User: The target is an acyl carrier protein from Bacteroidota, and the binder is an antibody Fv. How does the starting design sit on it?

Target: MSEIAEKVKAIIIDKLGVEASEVTPEASFTNDLGADSLDTVELIMEFEKEFNVSIPDDQAENIGTVGQAISYLEEHAK

Starting design: VH: EVQLVQSGAEVKKPGESLKISCKASGYIPTYKLIGWVRQMPGKGLEWMGIILIGDSATRYSPSFQGQVTISADKSISTAYLQWSSLKASDTAMYYCARLDIRYFAFDYWGQGTLVTVSS VL: DIQMTQSPSSLSASVGDRVTITCQASQDIGYDLNWYQQKPGKAPKLLIYDASTLYTGVPSRFSGSGSGTDFTLTISSLQPEDIATYYCQQGYVKLRFTFGQGTKVEIK

Predicted structure:
């Protein structure tokens, strides 16, 4: 698991209060991990801060799963 | 360009209900996050809470939890702040402001709604 | 909640003076500190975000610095139109915001 993936998973566990085993690449923030829309906004903000990236609103809308978040950050945080 | 237009000034008596509004227009961002801020006469700014207009998800400041209701009407891009029973201590200026996630800051503010509650 | 304490509460300065306003957070907030200007009778306006980044259209005489718990807003050469109350605001904790109590700046 990449360093980015480990950091993303840790943020999700902390912010959503979920178990590590629930945080799979396929897991949906809202459908599987219990996030409401403000939790999702908060996660995007934490990812931008942790990885020193900017995630435009239209790209943030497309980040609905753990795997999508990891993929975006791996592409743009390098 | 984003504009936040608030409803007009209100003069009310203690015990009355009130609902004030904040209409967002202009550029339509993916997230319409509207916060409410109170400013009592001669005092500073106090964050009250925030709402995502699209699905009405809300967060309240602990100081305002249970004291006011924040709501939205997605169809007209409008956020609301309401009291079921006003107190004289609710006399204040109330601002709405947009949270821009690019800046993590309130970058556009409404003009304010003055609420005066007196016997 | 994170408490934000500004100093001084008010100040008077002459046109052209360097003005410094401080803001202290009750805990480490990294760089998650914004500054706002509120002119008399007007809504607040964003000046600085992320402690030191100037918002678009803000004059270059404004600058911000600091991190952690101690932050500074500086006006390098005070102008008459800078009469306002200045507020710091943290956004560190989970869409929970707190403002400092404000610093009123006047021309003497």
């Amino acid at each position: 698991m990449s360093e980015i993936a480990e950091k993303v998973k840790a943020i999700i566990i902390d912010k959503l209060g979920v178990e590590a085993s629930e945080v799979t690449p396929e897991a949906s923030f809202t459908n599987d991990l219990g996030a409401d829309s403000l939790d999702t906004v908060e996660l995007i903000m934490e990812f931008e801060k942790e990885f020193n990236v900017s995630i435009p609103d239209d790209q943030a809308e497309n980040i609905g799963t753990v795997g999508q978040a990891i993929s975006y950050l791996e592409e743009h945080a390098k | 360009e984003v504009q936040l237009v608030q409803s007009g000034a209100e003069v009310k008596k203690p015990g009355e209900s009130l609902k004030i509004s904040c209409k967002a227009s202009g550029y339509i961002p993916t997230y319409k996050l509207i916060g409410w801020v109170r400013q009592m006469p001669g005092k500073g700014l106090e964050w009250m809470g925030i709402i995502l207009i699209g699905d009405s998800a809300t967060r309240y400041s602990p100081s305002f939890q249970g004291q006011v209701t924040i709501s939205a009407d997605k169809s007209i891009s409008t956020a609301y702040l309401q009291w079921s029973s006003l107190k004289a201590s609710d006399t204040a200026m109330y601002y709405c402001a947009r949270l821009d996630i690019r800046y993590f800051a309130f970058d556009y503010w409404g003009q304010g709604t003055l609420v005066t509650v007196s016997s | 909640d994170i408490q934000m304490t500004q100093s001084p509460s008010s100040l008077s300065a002459s046109v052209g003076d360097r003005v410094t306003i401080t803001c202290q957070a009750s805990q480490d907030i990294g760089y998650d500190l914004n500054w706002y200007q509120q002119k008399p009778g007007k809504a607040p306006k964003l000046l600085i975000y992320d402690a030191s980044t100037l918002y678009t259209g803000v004059p270059s005489r404004f600058s911000g610095s600091g991190s952690g718990t101690d932050f500074t807003l500086t006006i390098s050469s005070l102008q008459p139109e800078d009469i306002a109350t200045y507020y710091c605001q943290q956004g560190y904790v989970k869409l929970r915001f707190t403002f400092g109590q404000g610093t009123k700046v006047e021309i003497k």

Advisor: The structures here are models, so every binding effect drawn from them is a prediction rather than a measurement. HC and LC mark the antibody's heavy (VH) and light (VL) chains, each numbered sequentially.

The Fv covers an acidic, mostly helical face with exposed hydrophobic side chains. HC A57, HC R59 and LC L95 rest against target L38, HC Y31 against target V41, and HC F104 against target M45. HC R59 also forms salt bridges with target D36 and D39, HC D55 hydrogen-bonds to target S37, and LC D32 pairs with target K49. HC T30 lies against target D57 and E61, and LC K94 against target E42.

User: In the first round, what's the binding outcome of HC R102H?

Advisor: A predicted improvement. The arginine, in CDR-H3, has no stable contact despite the target's acidity, whereas histidine hydrogen-bonds to target E48. LC K94 also picks up packing against target M45. The shorter, less flexible side chain probably positions its donor better. This variant becomes the running best.

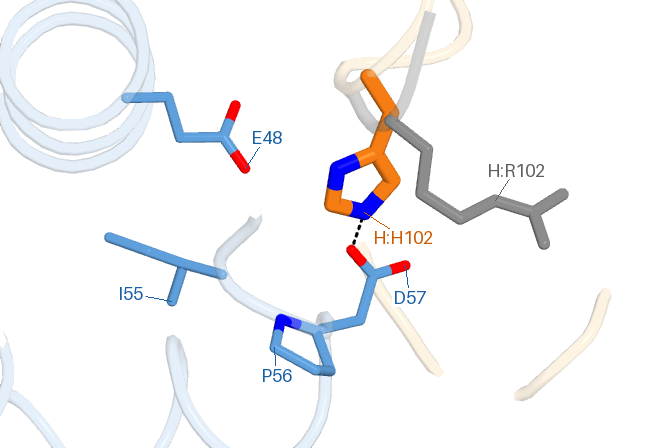
HC R102H near target E48 and D57, with the old side chain gray, the new one orange and target residues blue. Each close-up shows one of several predicted models, with close polar atoms joined by dashes; the discussion ignores those that don't recur across predictions.

User: In which direction does HC P29T+Y31S push binding?

Advisor: Downward, by prediction. Both positions are in CDR-H1. Neither proline nor threonine at HC 29 holds a contact, while serine at HC 31 gives up the tyrosine's packing on target V41. Uncovering that hydrophobic spot may be the cost, though losing proline could also loosen the loop. Neither substitution is kept.

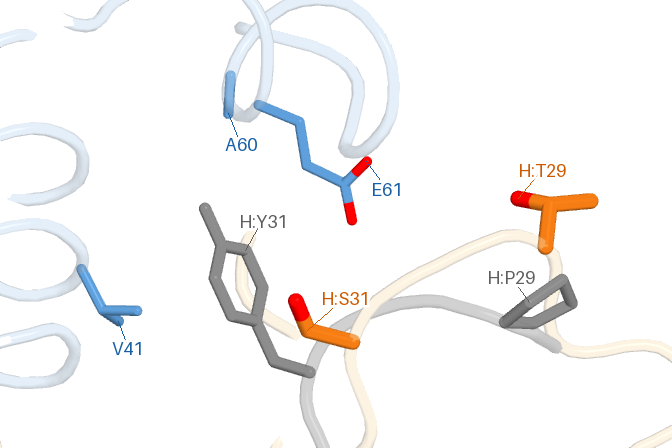
HC P29T+Y31S with target V41, A60 and E61.

User: Predict the consequence of HC L33F+R59L for target engagement.

Advisor: Probably much weaker engagement, and the variant has no reliable modeled pose. In the running best, HC L33 in CDR-H1 grazes target L38 and V41, and HC R59 in CDR-H2 pairs with target D36 and D39. Leucine cannot make those salt bridges, and phenylalanine needs more room, but this round cannot apportion the blame. The pair is dropped.

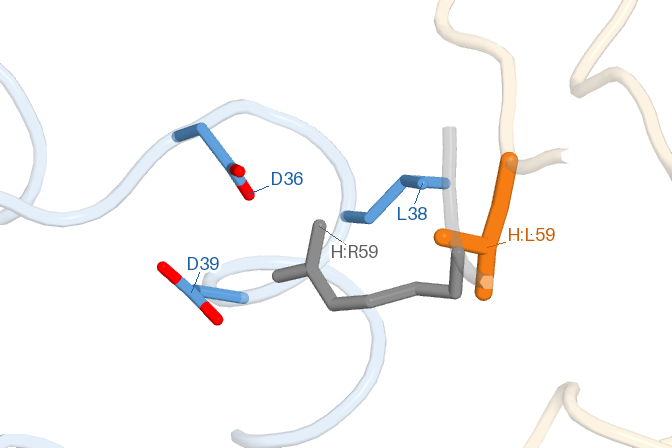
HC R59L with target D36, L38 and D39.

User: Evaluate the effect of LC K94R on affinity for the target.

Advisor: No discernible effect on predicted affinity. The lysine, in CDR-L3, packs against target E42 and M45. Arginine keeps E42 and gains a salt bridge to target E46, but loses M45, and both side chains sit near the like charge of target K49. Gain and loss may cancel, and the running best stands.

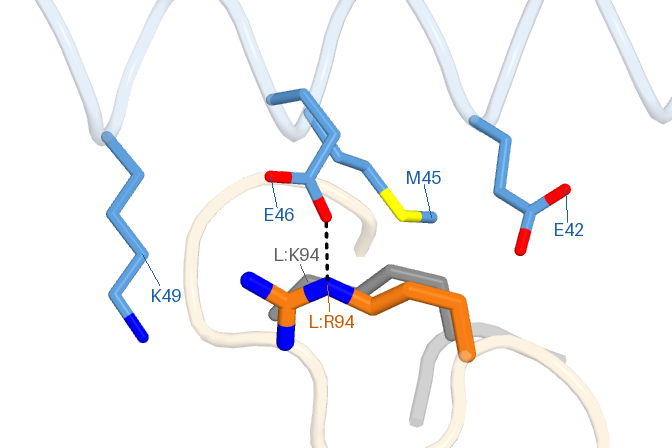
LC K94R with target E42, M45, E46 and K49.

User: How does LC L95F fare against the running best?

Advisor: It fares about equally in the predictions. Leucine and phenylalanine at this CDR-L3 position both lie against target L38, so the ring seems to fit without finding a new partner. The leucine stays.

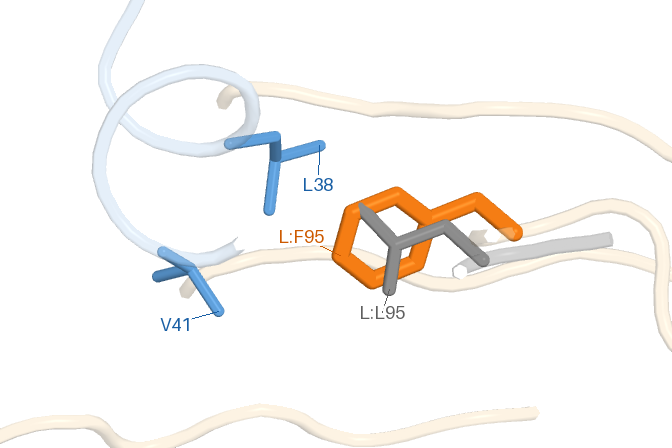
LC L95F with target L38 and V41.

User: What's the binding outcome of HC L33F alone?

Advisor: A large predicted reduction, again without a trustworthy pose. With HC R59 intact, replacing the leucine that brushes target L38 and V41 is enough to do the damage, perhaps because the space is too tight for a ring. That leaves the separate effect of HC R59L unknown. The running best is unchanged.

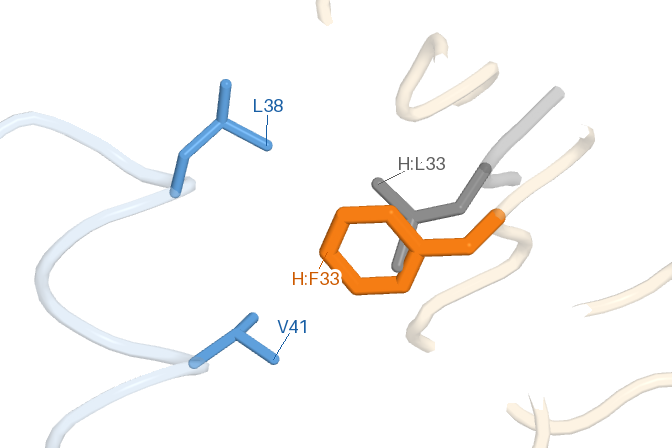
HC L33F with target L38 and V41.

User: In which direction does HC F104I push binding?

Advisor: Upward, in the models. Phenylalanine at this CDR-H3 position packs against target M45. Isoleucine keeps that contact and also reaches target K49, while LC D50 gains a salt bridge to the same lysine. A compact, branched side chain may let the surfaces settle together more easily. This is the new running best, carrying HC R102H+F104I.

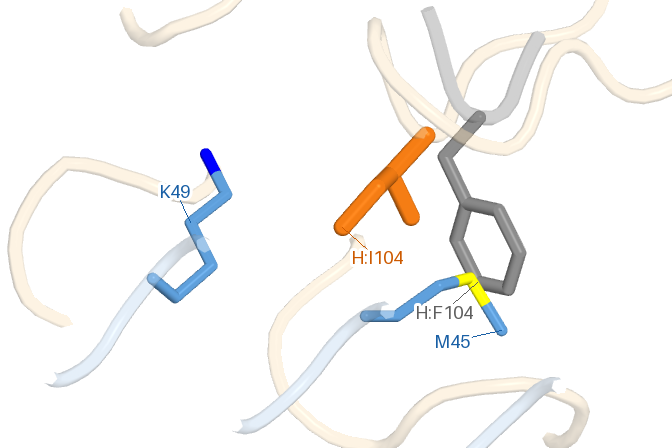
HC F104I with target M45 and K49.

User: Predict the consequence of HC L33F on this new background.

Advisor: Probably far weaker engagement. This time there is a pose to inspect, and the ring packs against target L38 and V41, which leucine only skims. Elsewhere, however, HC H102 loses a hydrogen bond to target D57, and HC I104 comes off target K49. The added bulk appears to buy local contact at the expense of the CDR-H3 fit, so leucine is retained.

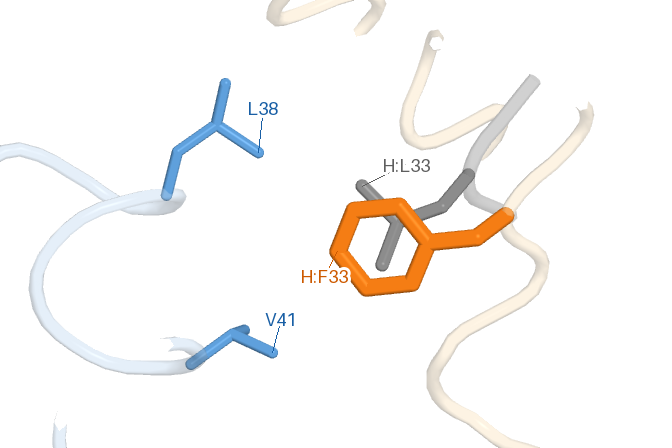
HC L33F beside target L38 and V41.

User: Evaluate the effect of HC I101V+I104P on affinity.

Advisor: Predicted affinity decreases. Valine at HC 101 preserves the isoleucine's contacts with target V41 and M45, while proline at HC 104 keeps M45 but loses target K49. Thinner hydrophobic packing or a constrained CDR-H3 backbone could be responsible, and the two substitutions cannot be separated here. Both isoleucines remain.

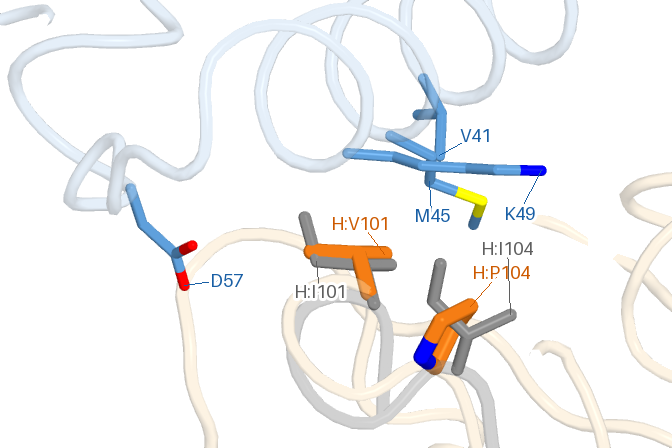
HC I101V+I104P with target V41, M45, K49 and D57.

User: How does LC D32S compare with the running best?

Advisor: It is expected to fare about equally. The aspartate in CDR-L1 forms a salt bridge with target K49, which serine only grazes, and HC I104 loses its K49 packing too. These contacts therefore seem to contribute little. The substitution is not carried forward.

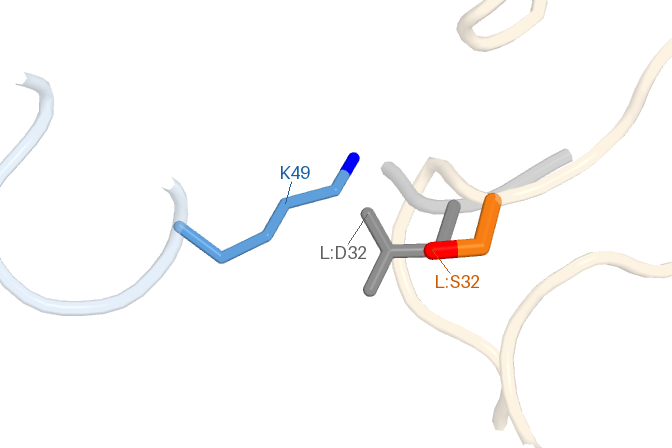
LC D32S with target K49.

User: What's the binding outcome of HC I101R + LC K94H?

Advisor: A reduction, as modeled. Arginine at HC 101 keeps target M45 and gains salt bridges to target E48 and D57, plus a hydrogen bond to the target I55 backbone, but abandons target V41. Histidine at LC 94 retains the lysine's packing on target E42, M45 and E46 and hydrogen-bonds to E46. HC I104 and LC D50 both lose target K49. The new polar bonds may not repay the lost hydrophobic cover, though neither substitution is isolated. Both are discarded.

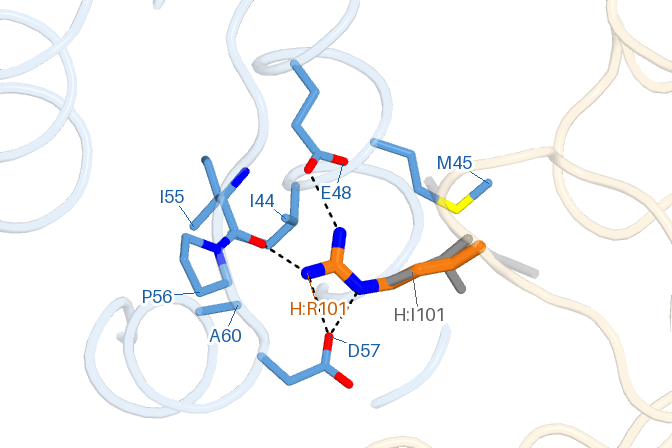
HC I101R with target M45, E48, I55 and D57.

User: In which direction does LC K94R+L95F push binding?

Advisor: The prediction moves upward. Arginine keeps the packing on target E42 and M45 and turns the lysine's contact with target E46 into a salt bridge. Phenylalanine covers target L38 and M45, as leucine does, while HC L52 loses contact with L38.

Each substitution alone is neutral on the earlier background with HC F104, where arginine gives up M45. Holding both M45 and the salt bridge may be what helps now, but that could reflect either the pairing or the presence of HC I104. Both join the running best.

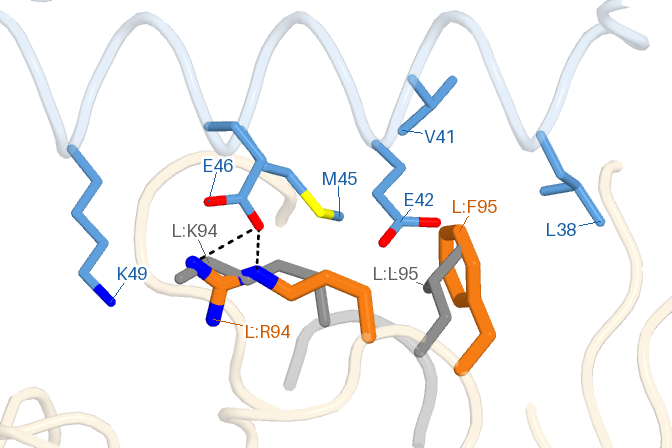
LC K94R+L95F with target L38, E42, M45 and E46.

User: Predict the consequence of LC G30D for target engagement.

Advisor: Probably no change in engagement. Glycine at this CDR-L1 position has no lasting contact, and aspartate adds a salt bridge to target K49. If that pair is exposed to water, it may barely repay the cost of desolvating its charges. The glycine stays.

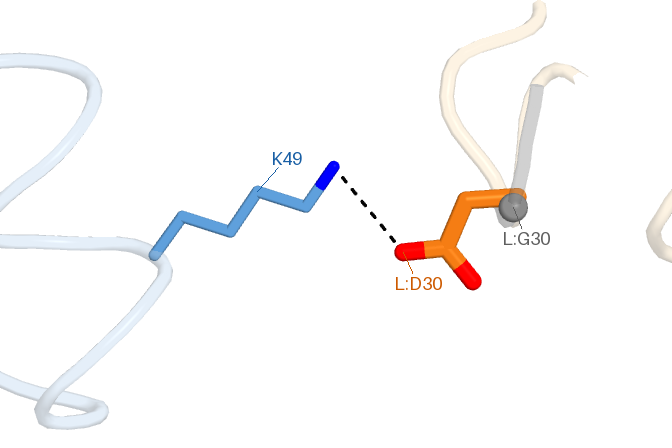
LC G30D with target K49.

User: Evaluate the effect of HC A57V on affinity.

Advisor: Computed affinity shows no discernible change. Alanine in CDR-H2 already touches target L38, and valine extends the contact to target D36. Extra nonpolar surface against a charged residue plausibly offers little, and the running best keeps alanine.

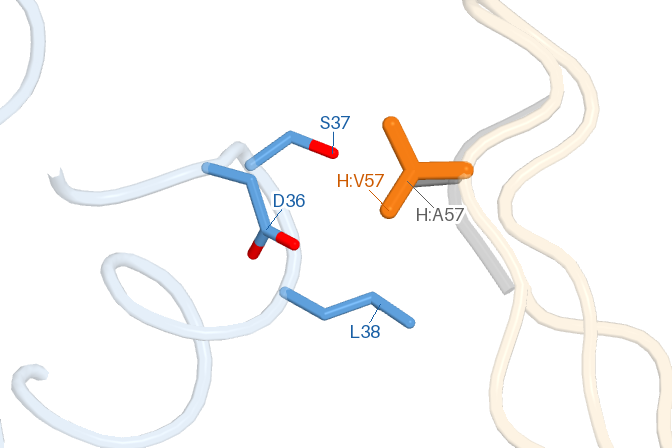
HC A57V with target D36, S37 and L38.

User: How does LC Y31T fare against the running best?

Advisor: About equally, according to the models. The tyrosine in CDR-L1 has no steady partner on the target, and threonine hydrogen-bonds to target K49. As with the other CDR-L1 substitutions, changing a bond to this lysine seems to matter little. It is not adopted.

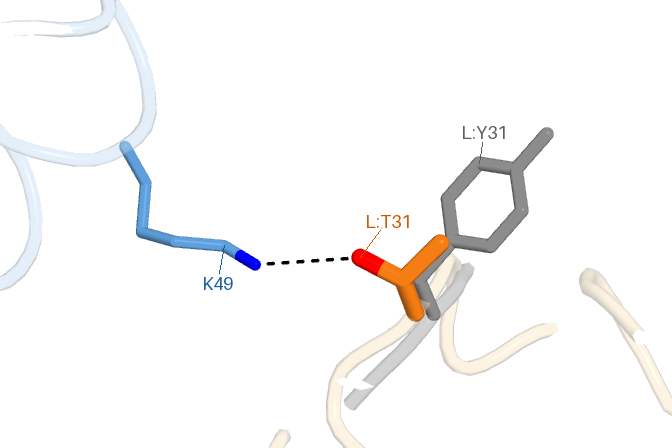
LC Y31T with target K49.

User: What's the binding outcome of HC L99E + LC Y92R?

Advisor: A large predicted reduction. HC 99, in CDR-H3, only skims target M45 as either leucine or glutamate, and LC 92, in CDR-L3, holds no contact as either tyrosine or arginine. The losses appear elsewhere: HC T30 and HC Y31 leave target D57, and HC H102 stops packing against target E48. The local contacts don't explain this, though a new charge at either position might disturb how the loops are supported. Neither is kept.

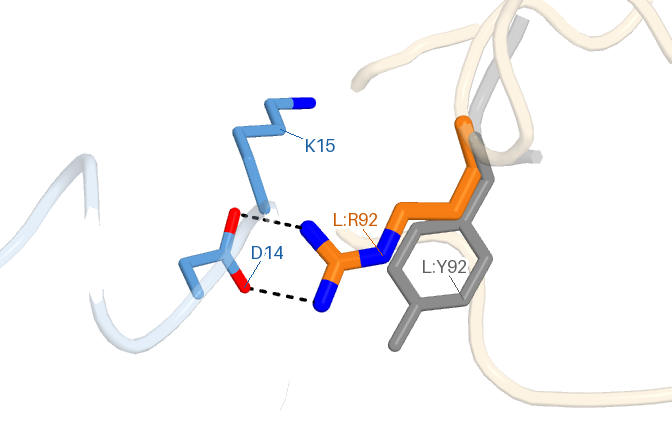
LC Y92R with target D14 and K15, the old binder superimposed on the new pose.

User: Which design is best overall?

Advisor: The one from round 12, with HC R102H+F104I and LC K94R+L95F. It is predicted to bind far better than the starting design, and its modeled interface is confident.

Final design: VH: EVQLVQSGAEVKKPGESLKISCKASGYIPTYKLIGWVRQMPGKGLEWMGIILIGDSATRYSPSFQGQVTISADKSISTAYLQWSSLKASDTAMYYCARLDIHYIAFDYWGQGTLVTVSS VL: DIQMTQSPSSLSASVGDRVTITCQASQDIGYDLNWYQQKPGKAPKLLIYDASTLYTGVPSRFSGSGSGTDFTLTISSLQPEDIATYYCQQGYVRFRFTFGQGTKVEIK

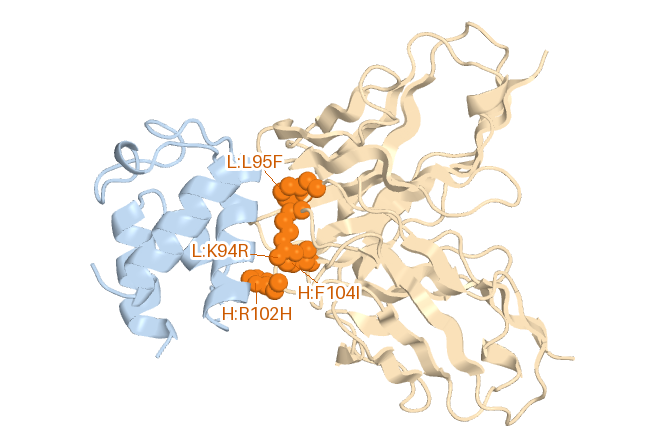
The whole final complex, with the target pale blue, the binder pale orange and the side chains that differ from the start as orange spheres.

User: What does this target want from a binder?

Advisor: The predictions favor well-fitted hydrophobic cover over target L38, V41 and M45. That comes from branched aliphatic side chains at HC I101 and HC I104, aromatic rings at HC Y31 and LC F95, and the small HC A57, where valine is also tolerated.

Around that patch, they favor hydrogen-bond donors and positive charges that meet the target's acids: HC H102 at target E48 and D57, and LC R94 at target E46 in the company of LC F95 and HC I104. HC R59 at target D36 and D39 and HC D55 at target S37 persist from the start, though neither is tested alone.

The clearest thing to avoid is phenylalanine at HC 33, where leucine is favored. On the weaker evidence of paired substitutions, the models also discourage shrinking HC Y31, putting proline at HC 104, and introducing charges at HC 99, HC 101 or LC 92. Extra polar bonds from CDR-L1 to target K49 bring no predicted gain, so the fit over the hydrophobic patch appears to deserve priority.